# Side-chain edits in a minibinder against an HxlR family regulator

The target is a bacterial DNA-binding transcriptional regulator of the HxlR family: MSKDAGQPSCPIAQTLGVFAGKWKPEILWNLKDQRLRFNELQRAVGGVSQKMLAQQLRELQRDGLVKRIQHQSIPPHVEYEATSLIKTLEPIFGELERWYKDNAPTVRRAQKKYAKNNPS

The starting design is a 92-residue minibinder: GRLTLIYYIYSDEGESFIMINAEYINKDGKEMPGWSEEFDDDGTLTAEDVLERWISLAKAIGDDDLAELFKQALEELKKNEDDEVRIVVELN

Here is the predicted structure of the unmutated complex.
């Protein structure tokens, strides 16, 4: 992936910007087959604050991956679901998961070796 | 009962939004379904307006404990000028 003079930015980097990060893959994984209330999603993801979750969900909505549904029932509440765009990402997630399973031990060993040789 | 209210203002691409979320444990210690609303921070609706409506709704469903918890949370919210507020109120 290269950037020639006057050409658009790298498409892989643009794609990763849509769903990469500590929280977005976990959010999408929990929403891919179900609609969840805000607090249910927070519990399912685990370890995320409400403010951080709301920010992540807003970004996913902006990028077209999540839909927010405000219910005016009693109690009033919000629900979230994945849009159909998530279907196009599933093969990519599958390949990313395969790569991780195949290569994570190698990456972890390199990280440990680097840390041993470069103590902070 | 016990109520945890979280209120915050956040921004995305130059627009501002308000989220208000309530977690409610009733007098019997049961975790009840949460209340939440998100809306634009454009001056037409405030978190105080929403809590006033939630107080009315709690009274309408006969949950006087929740209505009082919301009233106490509203009074605490009025004292705060921060973009993020966490309020815990408890009766008993």
């Amino acid at each position: 992936m290269s950037k020639d003079a006057g050409q658009p930015s790298c498409p892989i980097a643009q794609t990763l910007g849509v769903f990469a990060g500590k929280w977005k893959p976990e959010i999408l994984w929990n929403l891919k087959d179900q609609r969840l209330r805000f607090n249910e999603l927070q519990r399912a993801v685990g370890g995320v604050s409400q403010k951080m979750l709301a920010q992540q969900l807003r970004e996913l909505q902006r990028d077209g991956l999540v839909k927010r549904i405000q219910h005016q029932s009693i109690p009033p509440h919000v629900e979230y679901e994945a849009t159909s765009l998530i279907k196009t990402l599933e093969p990519i997630f599958g390949e990313l998961e395969r790569w991780y399973k195949d290569n994570a031990p190698t990456v972890r060993r390199a990280q440990k070796k680097y840390a041993k040789n470069n103590p902070s | 009962g016990r109520l945890t209210l979280i209120y915050y203002i956040y921004s995305d691409e130059g627009e501002s939004f308000i989220m208000i979320n309530a977690e409610y444990i009733n007098k019997d210690g049961k975790e009840m379904p949460g209340w939440s609303e998100e809306f634009d921070d454009d001056g037409t609706l405030t978190a105080e307006d929403v809590l006033e409506r939630w107080i009315s709704l709690a009274k309408a469903i006969g949950d006087d404990d929740l209505a009082e918890l919301f009233k106490q949370a509203l009074e605490e919210l009025k004292k705060n000028e921060d973009d993020e507020v966490r309020i815990v109120v408890e009766l008993n």

The binder's first two strands lie against a helical face of the target, where F38, Q50 and A54 sit among the basic K51, R58 and R62. Its third strand runs alongside target P76 to V78, and its first helix covers the target loop at I74 and P76. All structures and effects on binding described here are computed, not measured.

## Y8F

Binder Y8, on strand 1, rests against target Q50, K51 and A54 and hydrogen-bonds to the Q50 backbone. According to the prediction, the Y8F mutant binds far better than the start, and it becomes the incumbent.

F8 keeps those neighbours and also reaches target F38, while binder E23 and D83 gain salt bridges to target R43 and K51. Dropping the hydroxyl probably lets the ring settle into a mostly nonpolar site.

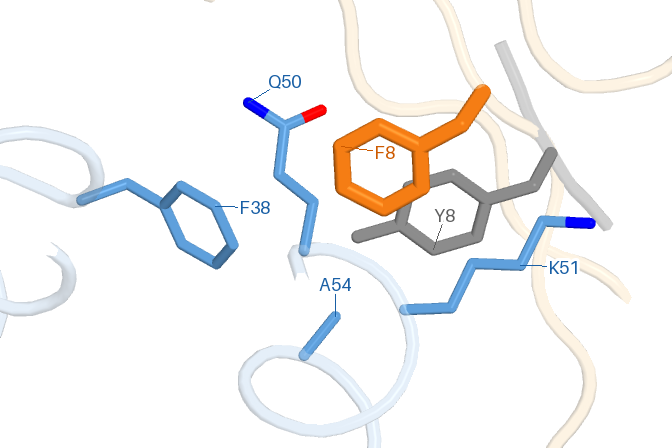
Y8F beside target F38, Q50, K51 and A54, with the old side chain gray, the new one orange and target residues blue. Only one of the repeated predictions is pictured each time, with dashes for its possible hydrogen bonds; the description keeps to bonds found in a majority of the models.

## E13L

Binder E13, in a loop, forms a salt bridge with target R62. Under E13L, predicted affinity drops, so the incumbent stays.

Leucine still touches R62 but cannot pair with its charge, which is the likely cost. The bridge from binder E23 to target R43 also disappears.

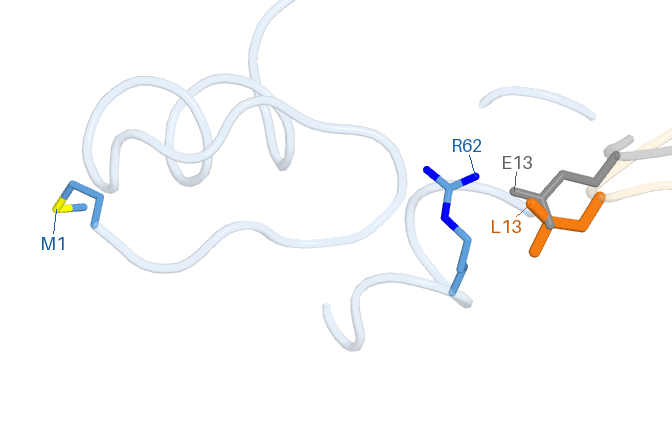
E13L with target M1 and R62.

## E23N/E38Y

On binder strand 2, E23 bonds to target N39 and R43; on strand 3, E38 bridges target R58 and R68. Assessed computationally, E23N/E38Y underperforms the incumbent by a wide margin and is dropped.

The mutant cannot be placed reliably on the target, so its contacts are unknown. Removing acids that face arginines is a plausible cause, though neither edit can be singled out.

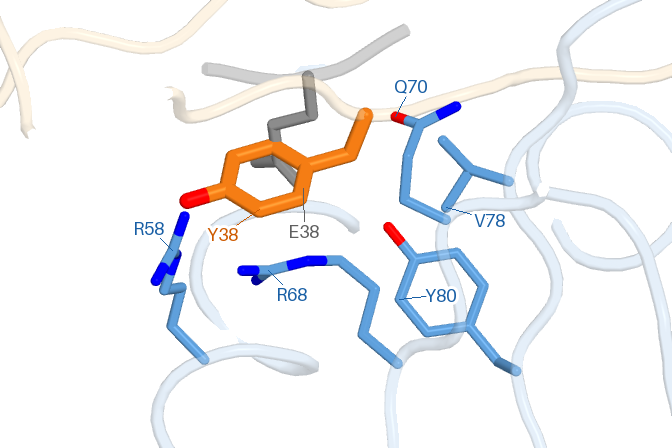
E38Y laid onto the earlier design's pose, near target R58, R68 and Q70.

## S11D

Binder S11, on strand 1, hydrogen-bonds through its backbone to target Q55. If S11D is introduced, the predicted verdict is essentially no change, and serine stays.

Aspartate makes the same bond, as one might expect when the contact does not use the side chain.

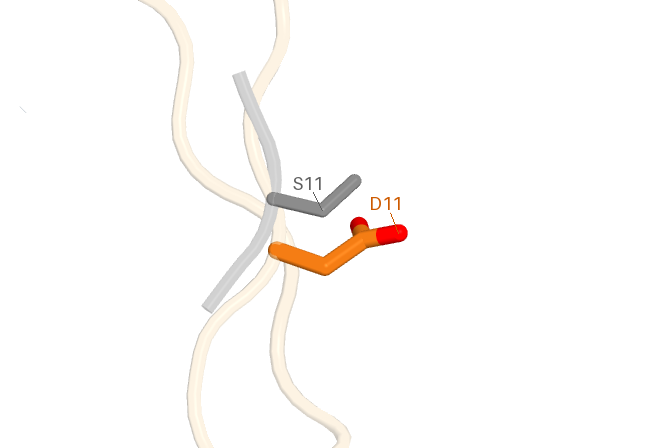
S11D, with no target residue near enough to draw.

## I6D/I9K

Binder I6 and I9, both on strand 1, only graze target Q50 and K51, respectively. The prediction has I6D/I9K binding better than the incumbent, and both edits carry forward.

D6 now lies against Q50 and hydrogen-bonds to it, while K9 remains marginal. Binder E84 also gains a salt bridge to K51. A polar partner for the Q50 amide may be what helps, but the edits are not tested separately.

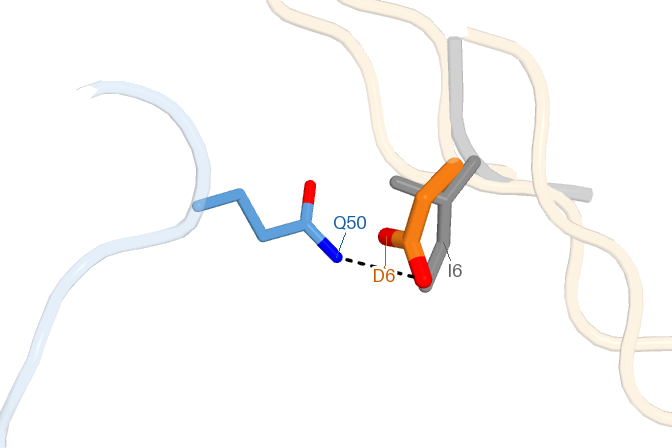
I6D next to target Q50.

## K9A/D12F

Binder K9 hardly reaches target K51. Further along strand 1, D12 bonds to target Q55 and R62 and touches R58, but sits near the like-charged E59. Under K9A/D12F, modelled affinity rises, making this mutant the incumbent.

A9 stays peripheral, while F12 lies across R58, E59 and R62. Relieving repulsion and covering the aliphatic stems of those side chains could outweigh the lost polar bonds, although K9A may contribute too.

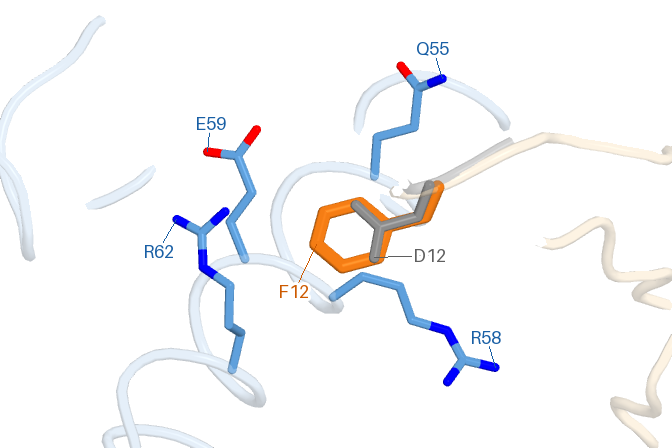
D12F among target Q55, R58, E59 and R62.

## F8Y/S36W

Binder F8 sits among target F38, Q50, K51 and A54, while S36 ties strand 3 to target Q70 and the backbone of P76, H77 and V78. In the computed assessment, F8Y/S36W falls far short of the incumbent and is discarded.

Y8 loses F38 and A54. W36 presses against target F38, R68 and V78, but of its hydrogen bonds only that to P76 survives. Tyrosine has already fared worse at position 8, and the bulky indole probably adds to the damage by disturbing strand pairing.

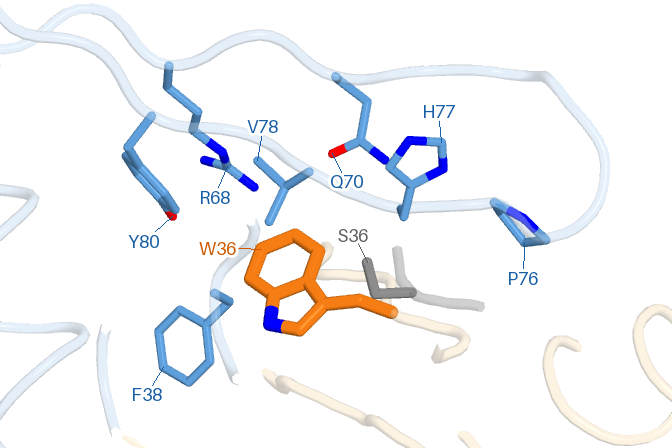
S36W with target residues including F38, R68, Q70 and P76 to V78.

## A9K/E37H

Binder A9 skims target K51, and E37 on strand 3 leans on target Q70 and P76. With A9K/E37H introduced, binding is expected to stay about level, so neither edit is kept.

K9 is just as marginal, and H37 only brushes target Q70 and V78. The glutamate's packing seems dispensable, unless the edits offset each other.

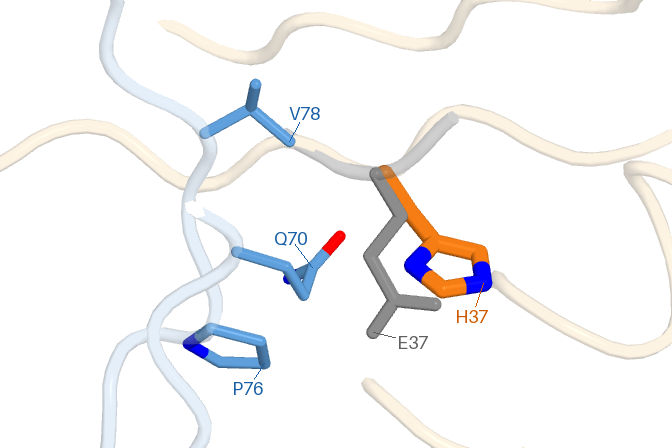
E37H near target Q70, P76 and V78.

## Y10L

Binder Y10, on strand 1, covers target A54 and R58 and hydrogen-bonds to the arginine. According to the prediction, Y10L binds far worse than the incumbent, so tyrosine remains.

Leucine contacts target K51 and A54 but loses R58, and binder S11 loses its bond to target Q55. The position apparently needs tyrosine's reach, ring or hydroxyl; this mutant removes them all together.

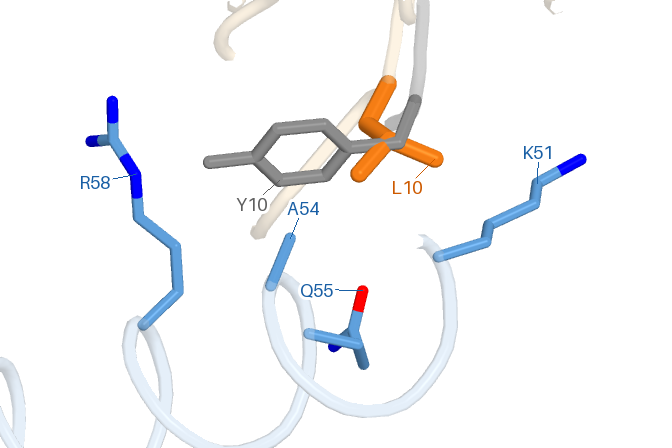
Y10L facing target K51, A54, Q55 and R58.

## E38D

Binder E38 pairs with target R58 and R68, and its backbone bonds to target Q70. Under E38D, computed affinity hardly moves, and the incumbent stands.

Aspartate preserves the salt bridges, while the backbone bond shifts to R68. Charge seems to matter more than length here.

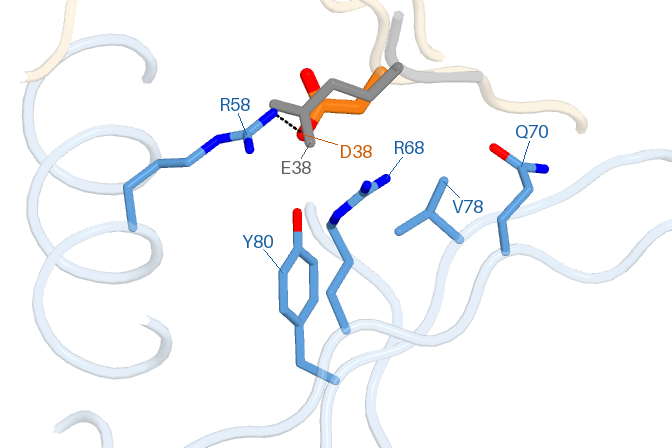
E38D with target R58, R68, Q70, V78 and Y80.

## L57M

Binder L57, in helix 1, rests on target I74 and P76. As modelled, L57M performs like the incumbent and is not adopted.

Methionine covers the same residues, suggesting that this loop accepts either nonpolar side chain.

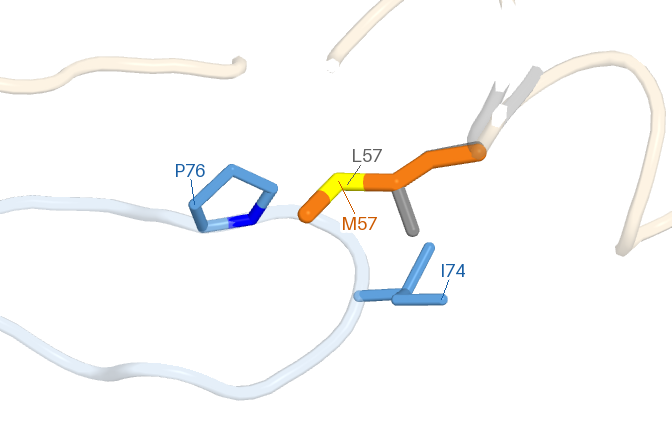
L57M against target I74 and P76.

## F8Q/M19H

Binder F8 and strand 2's M19 both touch target F38, with F8 also meeting Q50, K51 and A54. If F8Q/M19H is introduced, the predicted verdict is severe impairment, and the incumbent holds.

Q8 keeps Q50 and bonds to the K51 backbone but gives up F38 and A54; H19 still touches F38. Making this nonpolar cluster polar is the likely problem, though each edit's share is unknown.

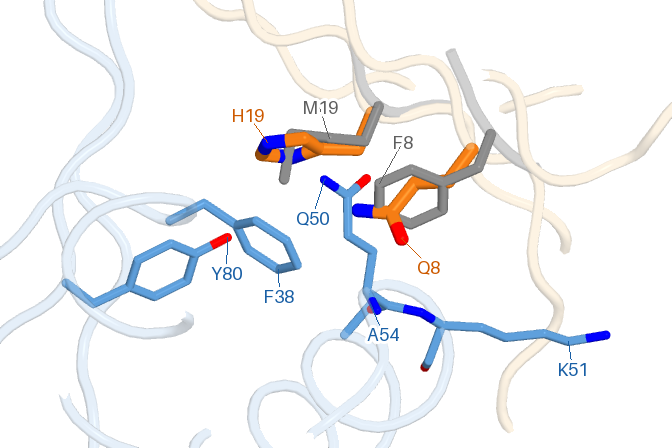
F8Q/M19H with target F38, Q50, K51, A54 and Y80.

## F17Y

Binder F17, on strand 2, lies against target R58. The F17Y mutant is predicted to bind much as the incumbent does, so phenylalanine stays.

Tyrosine keeps the R58 contact, and its hydroxyl appears to find no partner on the target.

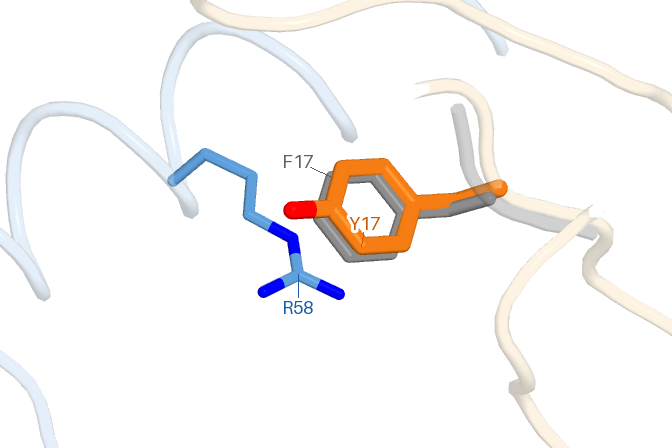
F17Y beside target R58.

## S36W/E37V

Binder S36 hydrogen-bonds to target Q70 and along P76 to V78, while E37 touches Q70 and P76. Under S36W/E37V, predicted affinity falls, and both edits are left behind.

W36 again trades hydrogen bonds for packing, V37 makes no lasting contact, and binder F8 loses target F38. Both mutants carrying W36 fare poorly, which suggests crowding, but neither tests it alone.

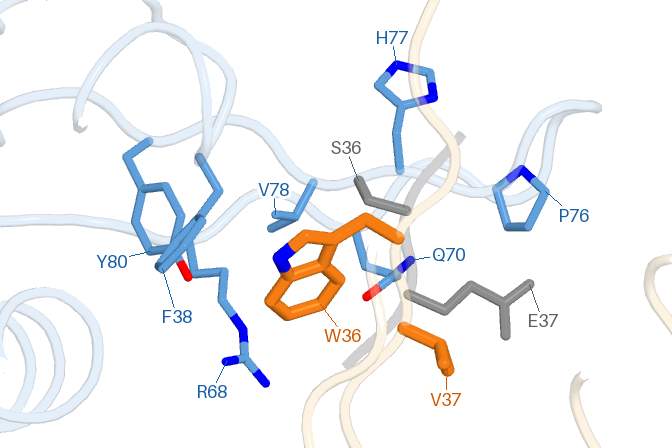
S36W/E37V with target residues including F38, R68, Q70 and P76 to V78.

## W35Y

Binder W35, on strand 3, spans target I74, P75 and P76. Assessed by prediction, W35Y roughly matches the incumbent and is not retained.

Tyrosine loses I74 but still covers the prolines, which may be the main job of a ring here.

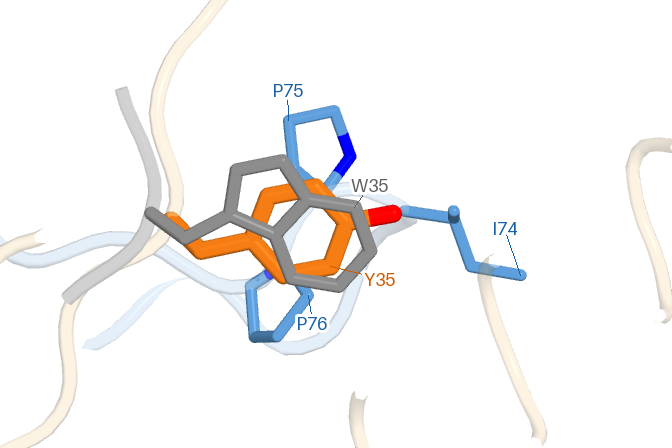
W35Y at target I74, P75 and P76.

## T4I/A9K

On binder strand 1, T4 has no consistent target contact and A9 only grazes target K51. With T4I/A9K introduced, the forecast is little or no change in binding, leaving the incumbent in place.

Neither new side chain engages the target any further, which probably explains the result.

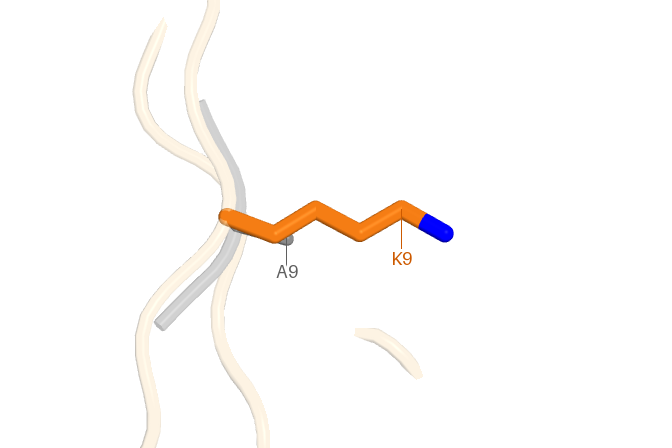
A9K, with no target residue within drawing range.

## The overall best design and what the target wants

The best design carries I6D/Y8F/I9A/D12F. It is predicted to bind far better than the start, with a confidently modelled interface.

Its sequence is: GRLTLDYFAYSFEGESFIMINAEYINKDGKEMPGWSEEFDDDGTLTAEDVLERWISLAKAIGDDDLAELFKQALEELKKNEDDEVRIVVELN

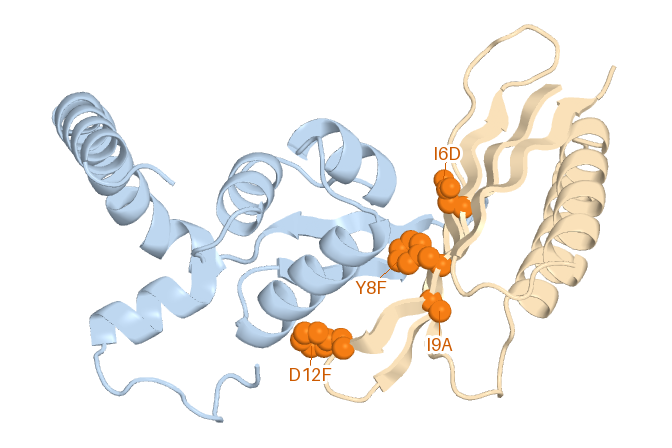
The final complex, with the target pale blue, the binder pale orange and side chains that differ from the start as orange spheres.

The predictions favor an aromatic first strand on the binder: phenylalanine at 8 against target F38 and A54, and tyrosine at 10 reaching target R58. They also favor aspartate at 6 and phenylalanine at 12, although each is supported only by a paired edit. Around these, they favor acids at binder 13, 23 and 38 facing the target's arginines, with either acid serving at 38.

Along the target's strand and proline loop, the preferred binder has a small serine at 36, an aromatic at 35 and a nonpolar residue at 57. Binder positions 4, 9, 11 and 17 appear tolerant of the alternatives tried. The changes to avoid, by these predictions, are adding polarity at 8, replacing Y10 with leucine, stripping the acids at 13 or at 23 and 38 together, and probably putting bulk at 36.